Substitutions in a minibinder against a rhodanese domain-containing protein

The target is a rhodanese domain-containing protein from Pseudomonadota.

Target sequence: MSVQQITVQDAFELLKQDQNSALVDVRTFEEFNFVGFVNPSEFTNRLVLLPWQLYPEMQENPEFANNLESSLKEIFGNVDKETKLLFMCRTGGRSNEAANFASNCGYKNCYNIISGFEGSLNNHGQRGKIDGWKACGLPWRQK

Starting binder, 66 residues: SAARAELRRRIARLANRYGPEQTADGLRRFFRRRHPELLPPSQIDLDLSNPKVAEAAARFVRVILD

Every structure and binding verdict here comes from computation, not experiment.

Set against the starting design, our first incumbent, the R59→Y/I64→M mutant is predicted to bind far worse. Both positions are in the binder's third helix. R59 lies against target Y55 and P56 and forms a salt bridge with E57; tyrosine gives up that charge pair and hydrogen-bonds to target E30 instead. Methionine keeps I64's packing on target E31 and F34 but loses V35 and the backbone hydrogen bond to R90. Binder D66 also lets go of R90, so the binder's end may be loosening, though either substitution could be responsible.

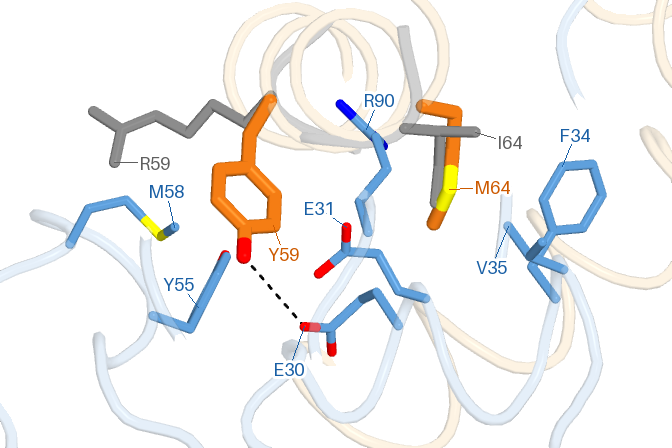
R59→Y/I64→M near target F34, Y55 and R90, with old side chains gray, new ones orange and target residues blue. Each close-up shows one of several predicted models, with close polar atoms joined by dashes; the discussion ignores those that don't recur across predictions.

For Y18→F/V63→K, predicted affinity falls far below the incumbent's. Y18, in the first helix, rests on target F34 and V35 and hydrogen-bonds to E118. V63, in the third, sits against target T28, E31 and Y55, with its backbone bonded to R90. A long, charged lysine might fit poorly there, but the mutant has no reliable docked structure, and the two effects can't be separated.

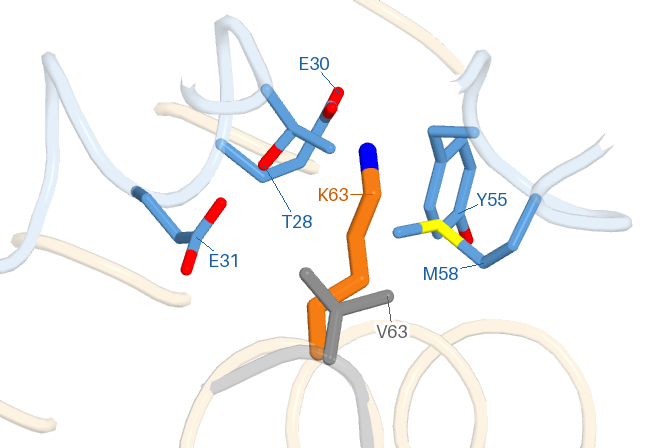
V63→K overlaid on the earlier pose, near target T28, E31 and Y55.

Modelled with the target, Q22→H looks like a much weaker binder. Q22, in the second helix, touches target F34 and hydrogen-bonds to its backbone. Histidine can donate a hydrogen bond too, yet no convincing complex emerges on this background, and the contacts don't say why.

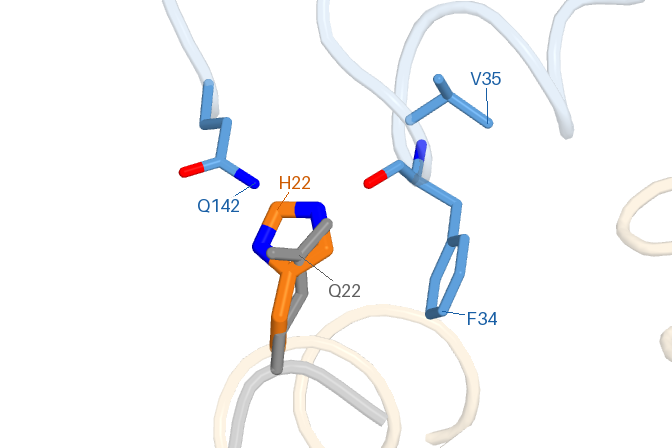
Q22→H overlaid on the earlier pose, near target F34, V35 and Q142.

Applied to the incumbent, Y18→D/R59→N is predicted to be very detrimental to binding. Aspartate removes the ring covering target F34 and V35 and would put a negative charge near E118, while asparagine lacks arginine's reach along target Y55 and P56. Either could explain why the binder finds no dependable placement.

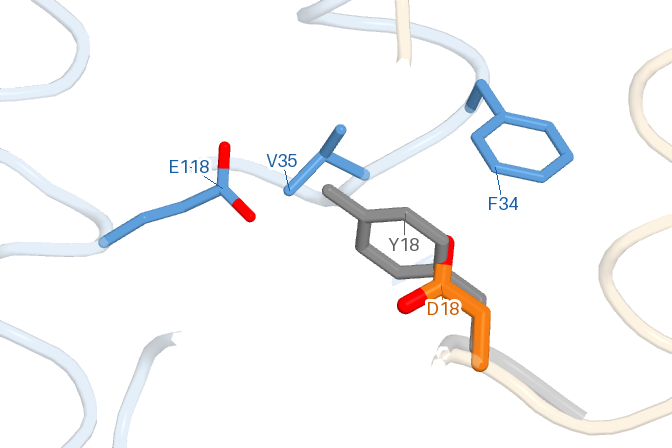
Y18→D overlaid on the earlier pose, near target F34, V35 and E118.

T23→W versus the incumbent gives a large predicted advantage to the incumbent. T23, in the second helix, only grazes target F34. Tryptophan might seem a way to enlarge that contact, but the mutant doesn't dock convincingly, perhaps for lack of room.

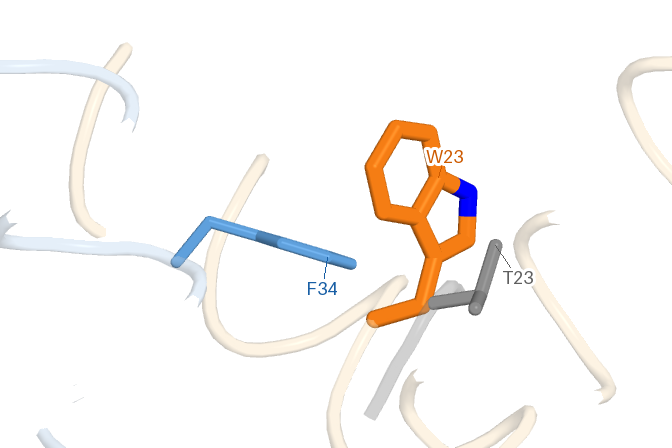
T23→W overlaid on the earlier pose, beside target F34.

The I64→W mutant badly underperforms the incumbent in predicted binding. Isoleucine nestles against target E31, F34 and V35 while its backbone bonds to R90. Tryptophan is also hydrophobic, but broad and flat, and no trustworthy complex results. I suspect this site is particular about shape.

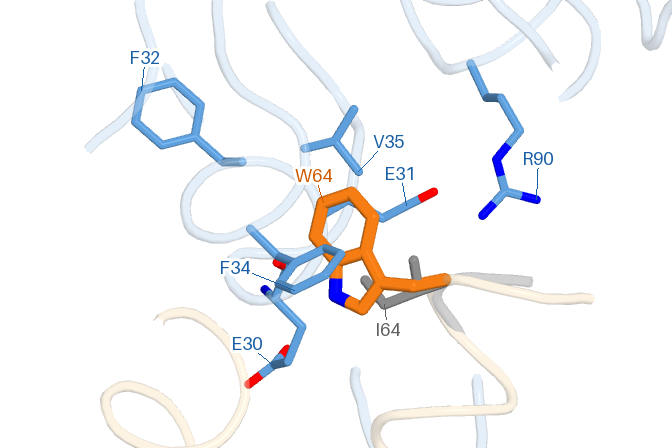
I64→W overlaid on the earlier pose, near target E31, F34, V35 and R90.

When F30→H/V63→H is set against the incumbent, its computed binding comes out superior. In the second helix, H30 keeps the phenylalanine's contact with target Y55 but loses that with target E30. H63 retains all of valine's contacts, reaches target M58 and hydrogen-bonds to T28. Binder F60 also gains a backbone hydrogen bond to target Y55. A ring that both packs and hydrogen-bonds plausibly suits this partly polar patch, although neither histidine is tested alone. The pair becomes the incumbent.

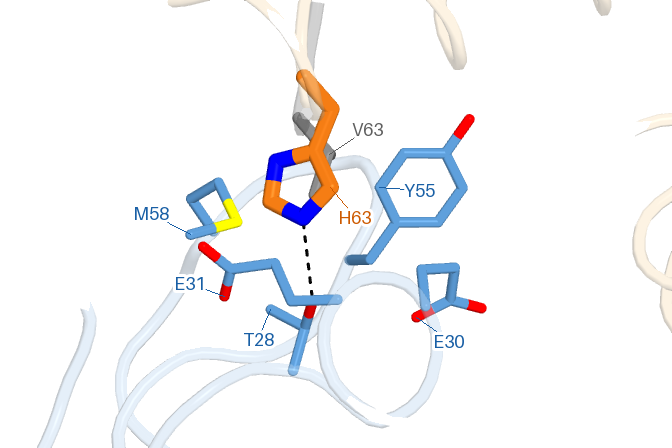
V63→H among target T28, E30, E31, Y55 and M58.

Expected affinity for T23→F/I64→S shows a steep decline from the new incumbent. Phenylalanine adds bulk where T23 now rests on target F34, and serine takes away most of the nonpolar surface that I64 presents to target F34 and V35. With no credible docked model, crowding and lost packing both remain possible causes.

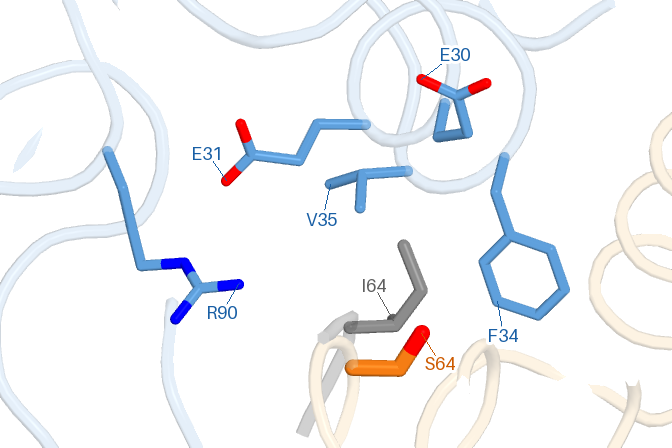
I64→S overlaid on the earlier pose, near target F34, V35 and R90.

Q22→H, now modelled on the background carrying H30 and H63, appears to be a stronger binder. In this incumbent, Q22 packs only against target Q142. Histidine keeps that contact and restores both the packing on target F34 and the hydrogen bond to its backbone. The same substitution fared very poorly in the starting design, so its value seems to depend on how the rest of the binder sits. H22 is carried forward.

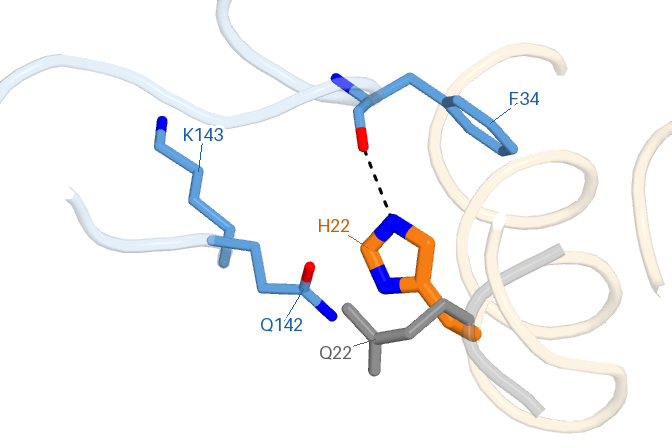
Q22→H beside target F34, Q142 and K143.

In this binder, S42→G is predicted to be about neutral for binding. Position 42 lies in a loop, and neither serine nor glycine makes lasting contact with the target, which probably explains the indifference. The incumbent keeps its serine.

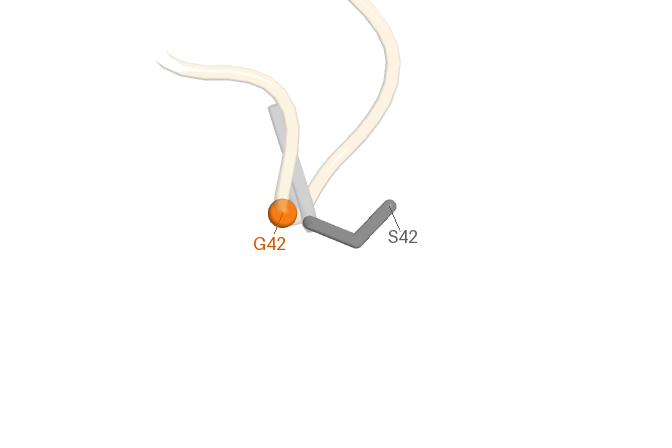
S42→G, with no target residue close enough to draw.

Comparing A56→F/R59→H with the incumbent, the predicted advantage goes heavily to the incumbent. A56, in the third helix, just brushes target Y55, and R59 lies along Y55 and P56. Phenylalanine could crowd that spot, and histidine is shorter than arginine and mostly uncharged. The modelling finds no firm binding mode to tell these apart.

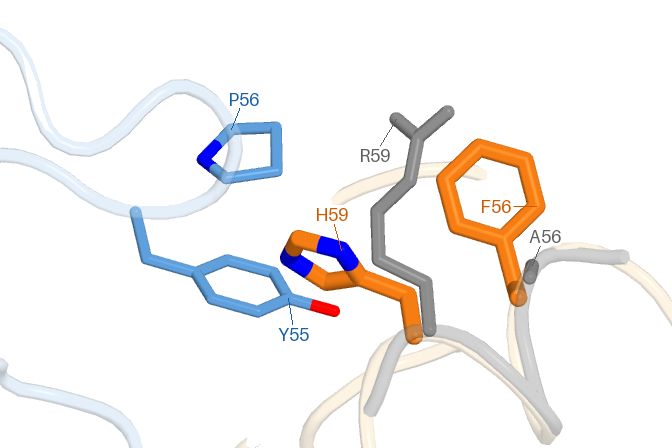
A56→F/R59→H overlaid on the earlier pose, beside target Y55 and P56.

Computed binding for R59→H/H63→V falls well short of the incumbent's. Returning to valine removes the side chain that hydrogen-bonds to target T28 and reaches M58, and again the complex is uncertain. Valine does allow docking in the starting design, and both recent mutants share H59, so losing the arginine is a reasonable suspect, though an unproven one.

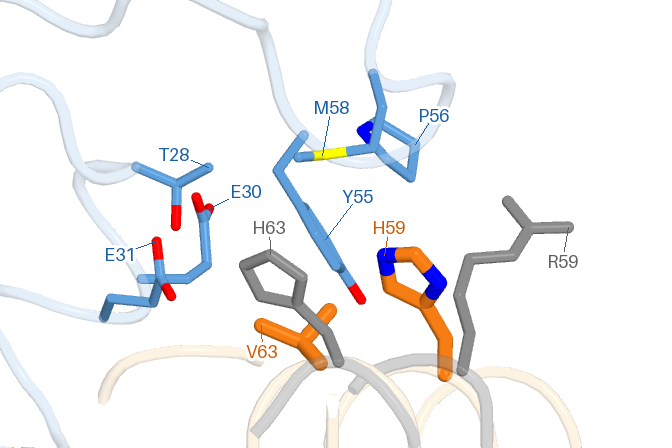
R59→H/H63→V overlaid on the earlier pose, near target T28, Y55, P56 and M58.

Against the incumbent, R13→E/Y18→F is predicted to bind better. Position 13, in the first helix, has no persistent target contact with either charge. F18 keeps the packing on target F34 and V35 without the hydrogen bond to E118, suggesting that the ring matters more than the hydroxyl. Elsewhere, binder R33 trades contact with target N33 for a salt bridge to target E30, and binder R17 loses its hydrogen bond to the backbone of target G125. Neither substitution can take sole credit, and both enter the incumbent. In hindsight, K63 looks the likelier problem in Y18→F/V63→K.

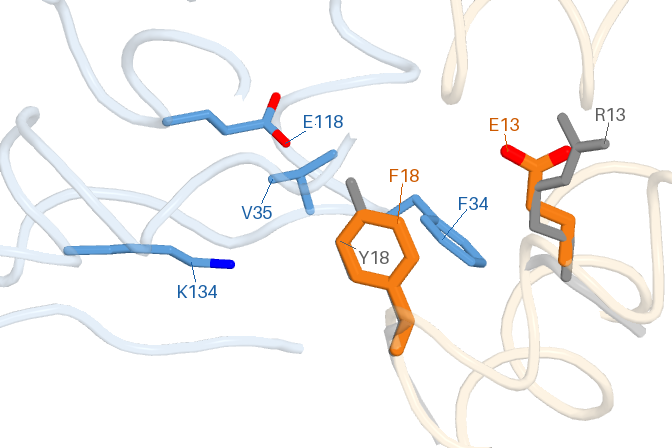
R13→E/Y18→F with target F34, V35, E118 and K134.

With R17→S/R59→W, the affinity prediction drops sharply from the incumbent's. R17, in the first helix, now only skims target E118 and R127, so serine would seem to give up little. Tryptophan puts a rigid ring where the flexible R59 follows target Y55 and P56. That may be the costlier change, but there is no reliable complex to check.

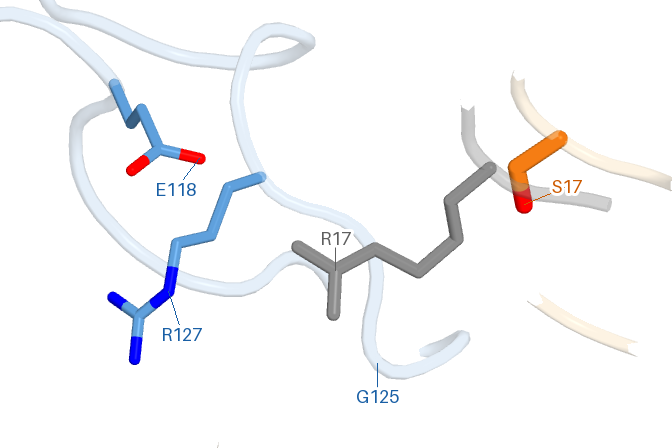
R17→S overlaid on the earlier pose, near target E118, G125 and R127.

The modelled T23→M/I64→N mutant seems a far weaker binder than the incumbent. Methionine lengthens a side chain at the edge of target F34, while asparagine, though close to isoleucine in size, offers a polar amide to the nonpolar target F34 and V35. That mismatch could account for the lack of a well-defined complex, as could crowding at position 23.

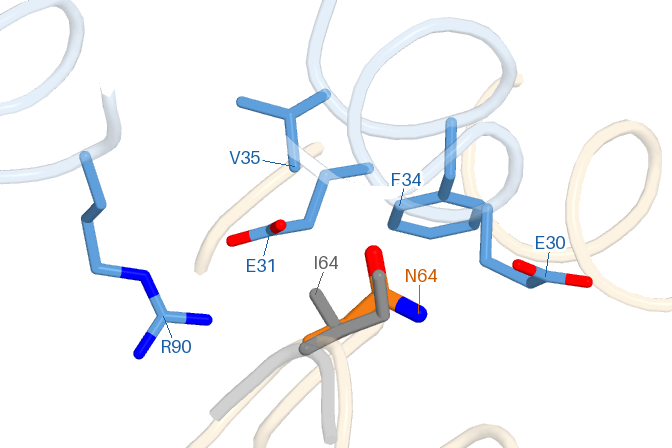
T23→M/I64→N, showing position 64 overlaid on the earlier pose near target F34, V35 and R90.

On its own, I64→T is predicted to be highly detrimental to binding. Threonine keeps isoleucine's branching but is shorter and carries a hydroxyl, and the mutant has no convincing placement. Branching alone is apparently not enough: target F34 and V35 seem to need the full hydrocarbon side chain.

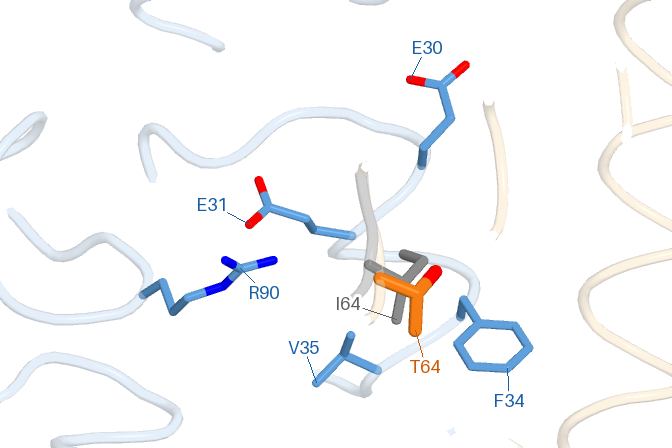
I64→T overlaid on the earlier pose, near target E31, F34, V35 and R90.

The best design overall carries R13→E/Y18→F/Q22→H/F30→H/V63→H. It is predicted to bind far better than the start, with a confidently modelled interface.

Final sequence: SAARAELRRRIAELANRFGPEHTADGLRRHFRRRHPELLPPSQIDLDLSNPKVAEAAARFVRHILD

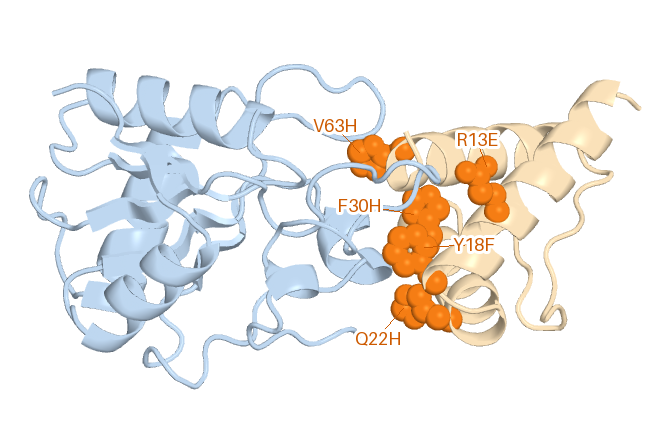
The final complex, with the target pale blue, the binder pale orange and side chains that differ from the start as orange spheres.

The predictions favor hydrophobic cover for target F34 and V35, supplied by binder L14, F18, F60 and I64. Position 18 works with an aromatic ring, and position 64 prefers isoleucine to every replacement tried. Around that core, they favor histidines: H63 hydrogen-bonding to target T28, H30 against target E30 and Y55, and H22 bonding to target Q142 and the F34 backbone, though H22 helps only once the other two are present. Binder R33 and R34 pair with target E30, R59 lies along target Y55 and P56, and backbone hydrogen bonds tie binder positions 63, 64 and 66 to target R90.

The predictions argue against bulk at binder position 23 and against polar or oversized side chains at 64. Replacing R59 also looks risky, as do aspartate at 18, phenylalanine at 56 and lysine at 63, though each of those is seen only alongside another substitution.